# A nanobody against a phage tail protein: recognition around a phenylalanine

A phenylalanine on a helix of the target, a phage tail protein, was the most distinctive residue of this site, offering an aromatic ring among charged and polar neighbours.

Target sequence: MTLDQLKAQREALQAARFNGVLTVKAGDKWVTYKSDAELQSALGDLEREIAKAEGRPRARRIRAYAGKGL

Starting nanobody (VHH): QVQLQESGGGLVQAGGSLRLSCAASGTTYLIDITGWYRQAPGKERELVAGISSSGSTYYADSVKSRFTISRDNAKNTVYLQMNSLKPEDTAVYYCAARLRGSGEYGYWGQGTQVTVSS

A model of the two together, with the target as the first chain:
């Protein structure tokens, strides 16, 4: 999905959540979630995809290798 | 077990502002989402803004950038700041609450009239 498509899907999921509905249009298809919790999980996954597509870096530093004695 | 009381409605000229308040009482710690709905004569009720217990917000396209929803947890009150009001915003505004684990808004206020004159 393009960044614009990801953002449109986020808007659809947010609208569904707040309106209390579990069926959301995703592109040309309708997706029905089993619960509000499943819908919120999908929204969280979508937010992470948007951040990645916007070029936001993920921290890759290995903190646990702290041979520096921290 | 949750009661909602709206206030702040009234008559205002186009371009003006109003702030609506929704004071919640009872088992307010169970509220998952508080929303503002509006209903104009002859129209279906529509959700215009909502705020979750985690602070996530929602706005209908017709009010984006003009309306702001916020919450004061100490007062158990949710606010709707309405700026740049248009005659099309004229409606009865209802505060509604959805509890954790519910898929629907089970608690509603009595409504407050907002009238925007040209």
């Amino acid at each position: 999905m393009t960044l614009d498509q990801l953002k449109a899907q986020r808007e659809a999921l947010q609208a569904a959540r707040f309106n209390g509905v579990l069926t959301v249009k995703a592109g040309d298809k309708w997706v029905t979630y089993k619960s509000d919790a499943e819908l919120q999980s999908a929204l969280g996954d979508l937010e992470r995809e948007i951040a990645k597509a916007e070029g936001r870096p993920r921290a890759r530093r290995i903190r646990a290798y702290a041979g520096k004695g921290l | 077990q949750v009661q909602l009381q709206e206030s702040g409605g009234g008559l205002v000229q186009a371009g003006g502002s109003l702030r609506l308040s929704c004071a919640a009482s009872g088992t307010t710690y169970l509220i998952d989402i508080t929303g503002w709905y509006r209903q104009a004569p002859g129209k279906e009720r529509e959700l215009v803004a909502g705020i979750s217990s985690s602070g996530s917000t929602y706005y209908a396209d017709s009010v984006k950038s003009r309306f702001t929803i916020s919450r004061d947890n100490a007062k158990n009150t949710v606010y709707l700041q309405m700026n740049s009001l248009k005659p099309e915003d004229t409606a009865v505004y209802y505060c509604a609450a959805r509890l954790r684990g519910s898929g629907e808004y089970g608690y509603w206020g009595q409504g407050t009239q907002v009238t925007v004159s040209s």

The structures and effects on binding described here are a prediction model's estimates, presumably sensible but never measured. Residues are numbered sequentially along each chain, without an antibody numbering scheme.

In the starting complex, that phenylalanine, F18, met binder residues I33, L47, Y58 and Y105. The binder's K64 and R98 formed salt bridges with target E11 and D36, respectively. Each mutant was made from, and compared with, the best design so far, called the reference.

## CDR3 and the tyrosines beside F18

R98P, in CDR3, was predicted to be strongly deleterious. Besides pairing with target D36, the arginine had donated a hydrogen bond to the backbone of target R17, despite the like charge of that residue. Proline can supply neither interaction and also constrains the loop, which may explain why the model could not place this mutant reliably.

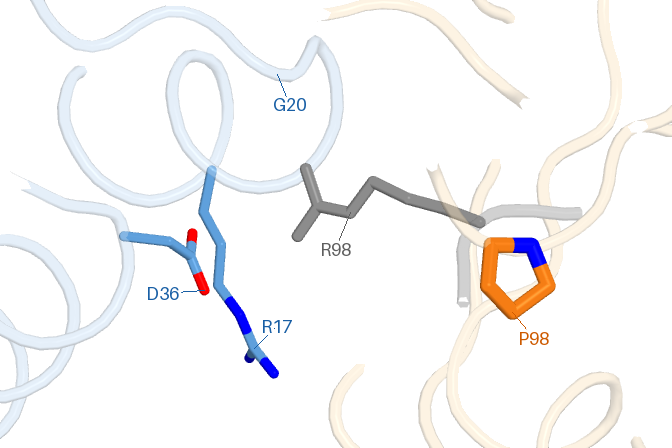
R98P laid onto the earlier design's pose near target R17, G20 and D36, with the old side chain gray, the new one orange and target residues blue. Here and below, any dashes link polar atoms that lie close in one sampled model; some don't hold up in repeat predictions, and the text doesn't count them.

The mutant combining Y58F in CDR2 with Y105W in CDR3 underperformed in silico. Y58 had rested against target A15 and F18, while Y105 had both touched F18 and hydrogen-bonded to its backbone. One change removed a hydroxyl and the other introduced a larger ring, but no dependable structure emerged, and the loss could not be assigned to either.

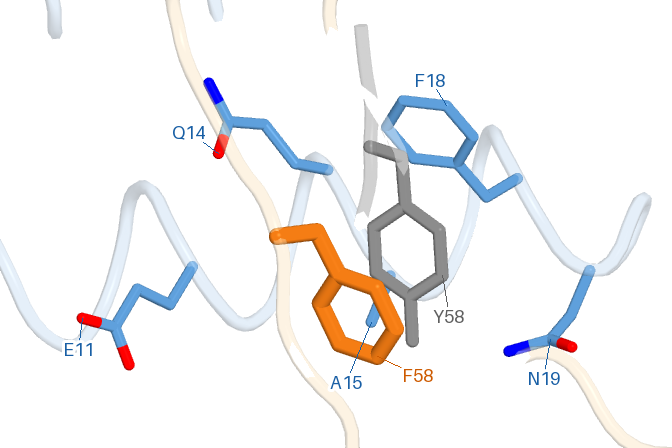
Y58F with target E11, Q14, A15, F18 and N19.

With G103E and Y105H, both in CDR3, the nanobody was less likely to bind, by the model. G103 had only grazed target G20, and the mutant's own placement was uncertain. The shorter histidine may have fallen short of the F18 backbone, or the glutamate may have been repelled by target D36. The starting design remained the reference.

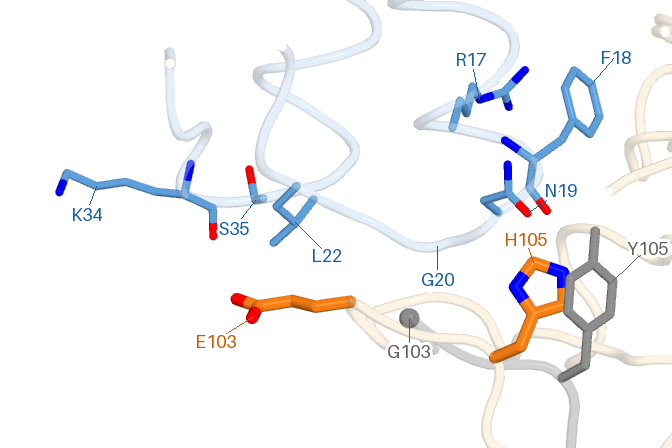
Y105H and G103E with nearby target residues, including R17, F18, G20 and L22.

## The rim of the site, from Q14 to L22

S56V, in CDR2, was predicted to stabilize the complex. The serine had made only glancing contact with target R17 and F18, whereas valine settled against F18. Its methyl groups probably covered the nonpolar ring better than a hydroxyl had. This mutant became the reference.

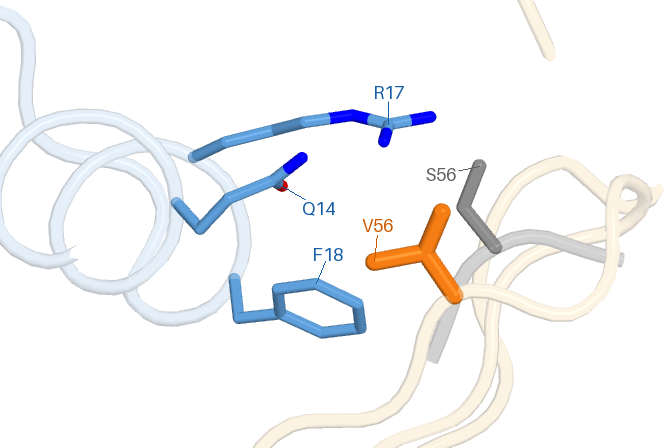
S56V with target Q14, R17 and F18.

Adding S54D in CDR2 and G103L in CDR3 gave a mutant that outperformed the reference in silico. S54 had lacked a steady partner, but the aspartate formed a salt bridge with target R17. Leucine lay across target G20, L22 and D36, a surface that glycine had scarcely reached, and binder V56 gained contact with target Q14. Either the charge pairing or the added burial could have accounted for the gain. Both changes were carried forward.

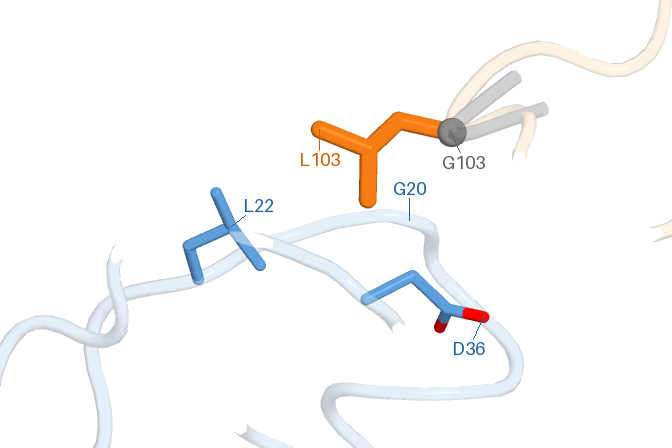
G103L with target G20, L22 and D36.

The pairing of S52V in CDR2 with R98K was far inferior by the score. Valine kept the serine's contact with F18 and also reached target R17. Lysine preserved the hydrogen bond to the R17 backbone but lost the salt bridge to target D36. Elsewhere, binder D54 parted from R17, and binder V56 from Q14. The broken salt bridges were a plausible cause, although the effects of a shorter cation at 98 and a bulkier residue at 52 could not be separated.

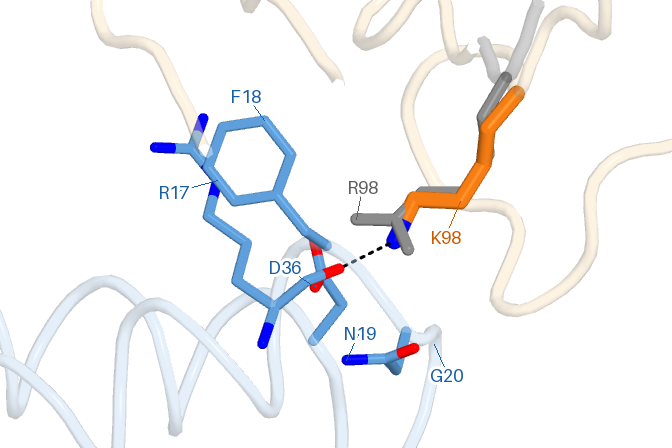
R98K with target R17, F18, N19, G20 and D36.

## CDR2 alongside the target helix

T57Y was predicted to be neutral and was not kept. Threonine and tyrosine alike only brushed F18, suggesting that this side chain pointed away from the target, where a large ring had little to offer.

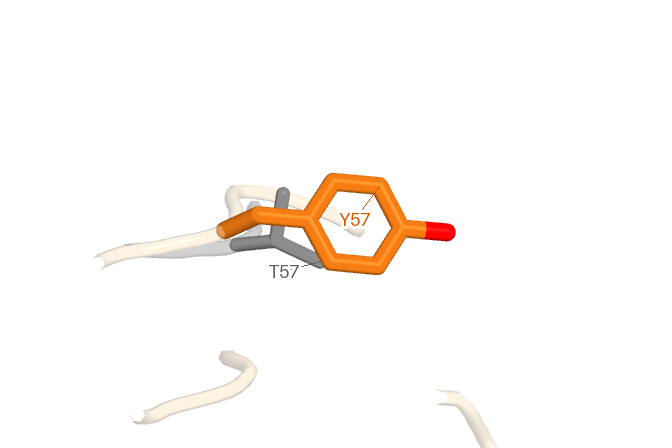
T57Y, with no target residue close enough to be drawn.

V56A performed about as well as the reference in silico. Alanine gave up the valine's contact with target Q14 but still lay against F18. A small nonpolar group beside the ring therefore seemed sufficient, and the Q14 contact dispensable. The reference retained valine.

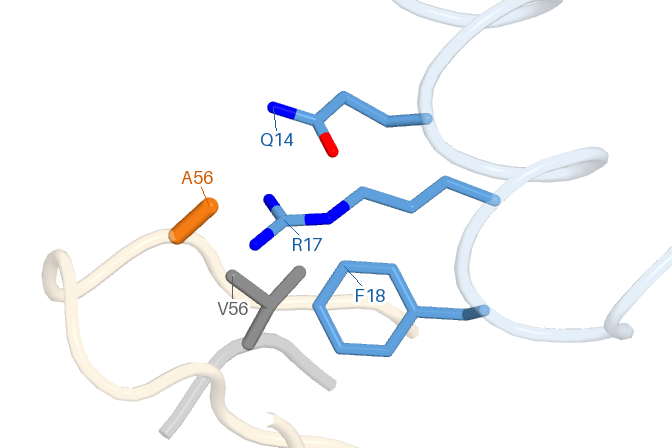
V56A with target Q14, R17 and F18.

G50Y made the nanobody much less likely to bind, by the model. The glycine had been in marginal contact with F18, and the mutant had no trustworthy docking arrangement. Tyrosine may have occupied space that the target's ring needed.

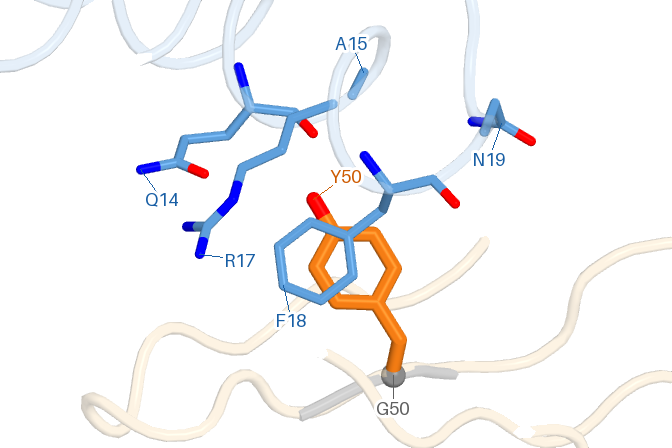
G50Y laid onto the earlier design's pose, with target Q14, A15, R17, F18 and N19.

## The surface around D36

By the score, L103I was roughly level with the reference. Isoleucine still covered target G20 and L22, though it no longer reached D36. Nonpolar contact with the target loop thus appeared to matter more than where the side chain branched. Leucine stayed.

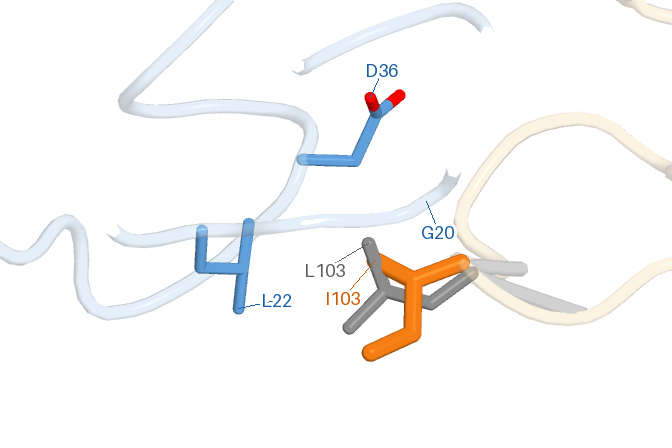
L103I with target G20, L22 and D36.

Together, D32Y in CDR1 and T57V in CDR2 were predicted to destabilize the complex. In the reference, D32 had formed a salt bridge with target R17 and a hydrogen bond with Q40, while sitting near the like charge of D36. Tyrosine hydrogen-bonded to R17, D36 and Q40 and leaned on D36 and Q40. Binder V56 lost target Q14, and binder R98 was no longer close to the charge of R17.

Because position 57 remained at the fringe of F18 and had tolerated tyrosine, the lost salt bridge was the likelier cause, though it was not isolated. A richer set of contacts had not meant a better prediction.

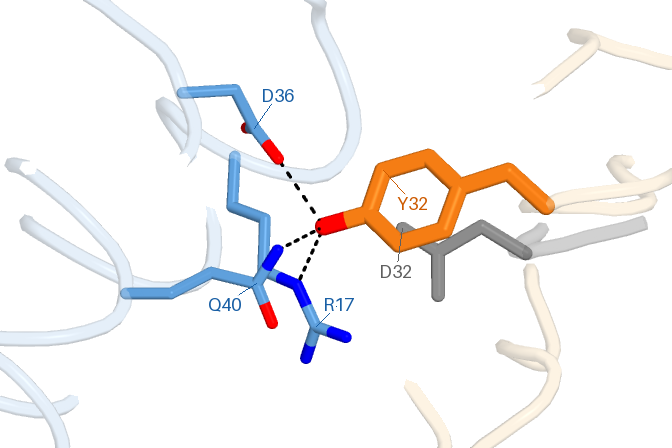
D32Y with target R17, D36 and Q40.

## The binder surface facing the F18 ring

The G50S mutant underperformed badly in silico. Where glycine had lightly touched F18, serine left the model unable to settle on a complex. Since a small polar side chain and a large aromatic one had both fared so poorly, the position probably required either the empty space or the backbone freedom of glycine.

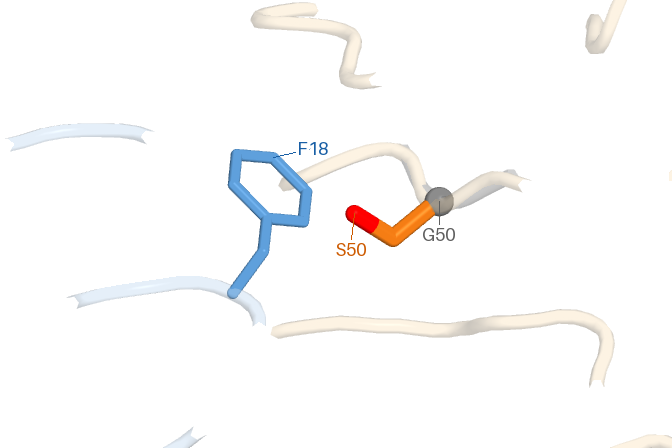
G50S laid onto the earlier design's pose, with target F18.

S52F was predicted to be severely deleterious. The serine had already been in contact with F18, and no reliable arrangement was found for the mutant. Aromatic rings often pair well, but here there was probably no room for another.

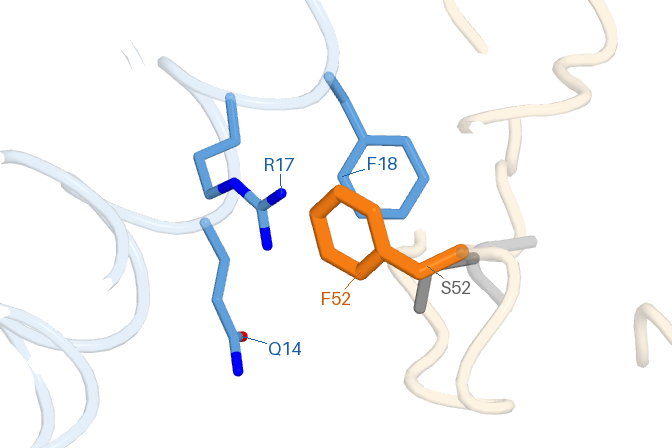
S52F with target Q14, R17 and F18.

The mutant carrying S52A and Y58W was superior by the score. Alanine met F18 as serine had, and tryptophan lay against target A15 and F18 as tyrosine had. Binder L47 lost contact with target N19, while binder R98 ceased to lie near the like charge of R17. The unchanged partners at 52 and 58 explained little, though a less polar residue and a broader ring may have enclosed F18 more snugly. Both changes entered the reference, with neither tested alone.

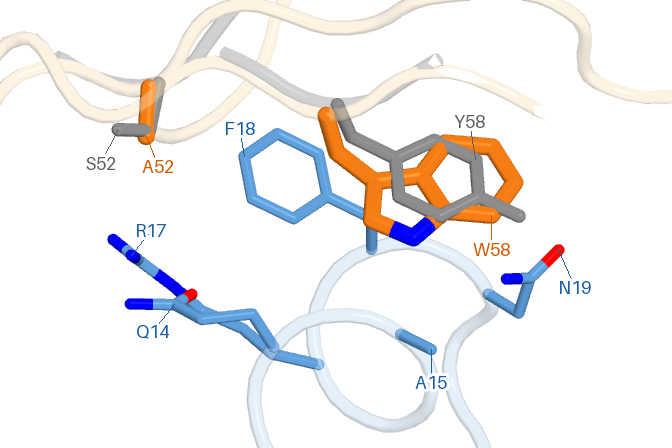
Y58W and S52A with target Q14, A15, R17, F18 and N19.

## The contacts with R17 and the adjoining loop

D54W with L103W was predicted to destabilize the complex greatly. The first change removed the charge that had paired with target R17, and the second put a bulky ring where leucine had fitted over G20, L22 and D36. The mutant could not be positioned with confidence, so lost attraction and crowding both remained possible causes.

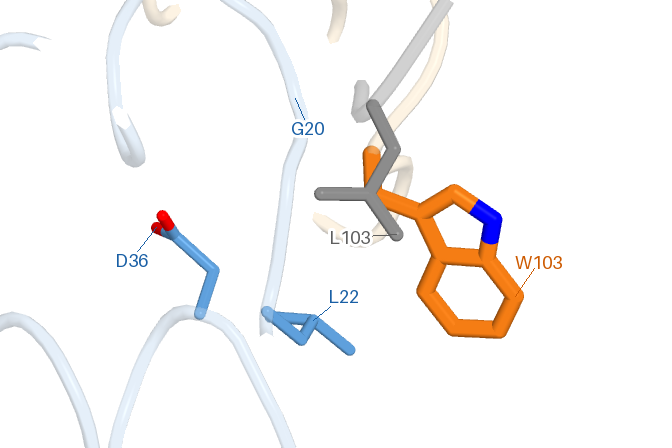
L103W with target G20, L22 and D36.

Combining I33L in CDR1 with Y105W produced a mutant inferior by the score. Leucine kept the isoleucine's contacts with target R17 and F18, and tryptophan kept the hydrogen bond to the F18 backbone. However, binder A52 lost touch with F18, and binder L103 with D36. The new shapes may have preserved their own interactions at the expense of the surrounding fit.

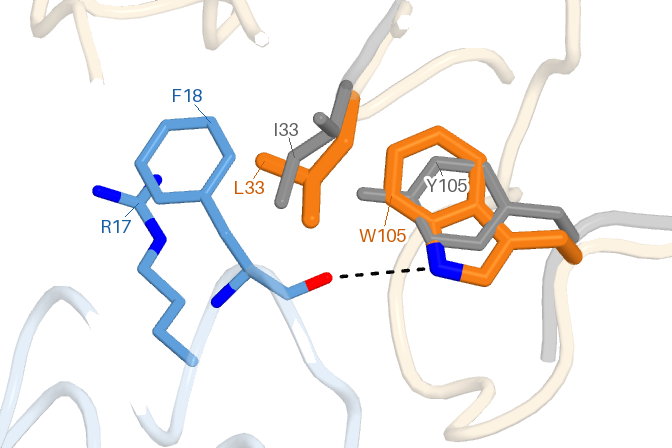
I33L and Y105W with target R17 and F18.

## The interface as a whole

The best design carried S52A, S54D, S56V, Y58W and G103L. It far outperformed the starting nanobody in silico, and its interface was predicted with moderate confidence.

Final nanobody: QVQLQESGGGLVQAGGSLRLSCAASGTTYLIDITGWYRQAPGKERELVAGIASDGVTWYADSVKSRFTISRDNAKNTVYLQMNSLKPEDTAVYYCAARLRGSLEYGYWGQGTQVTVSS

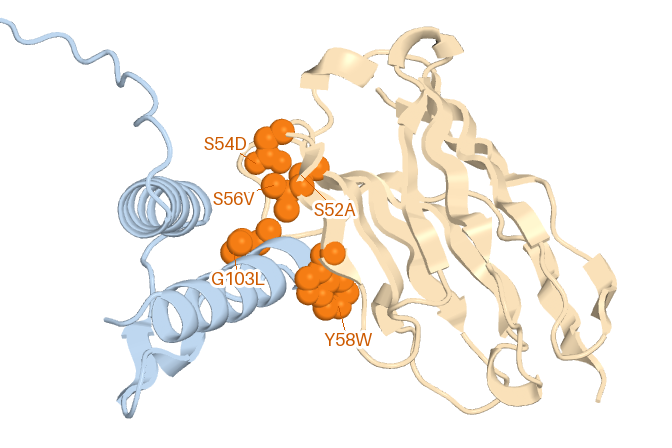
The whole final complex, with the target pale blue, the binder pale orange and the side chains that differ from the start as orange spheres.

The predictions favored a largely nonpolar enclosure for target F18, built from binder I33, L47, A52, V56 and W58. Space appeared as important as contact: the preferred pattern was glycine at 50, a very small residue at 52, valine or alanine at 56, and a broad aromatic ring at 58. Position 57 seemed to matter little.

Around this core, they favored complementary charges, with aspartates at 32 and 54 facing target R17 and arginine at 98 facing D36. Binder K64 paired with target E11 but was never varied. Leucine or isoleucine at 103 suited the target loop at G20 and L22, and tyrosine at 105 supplied a hydrogen bond to the F18 backbone.

The clearest things to avoid were a side chain at 50, a large ring at 52 and proline at 98. Mutants that gave up a salt bridge or replaced Y105 were also consistently disfavored, although most of that evidence came from paired changes.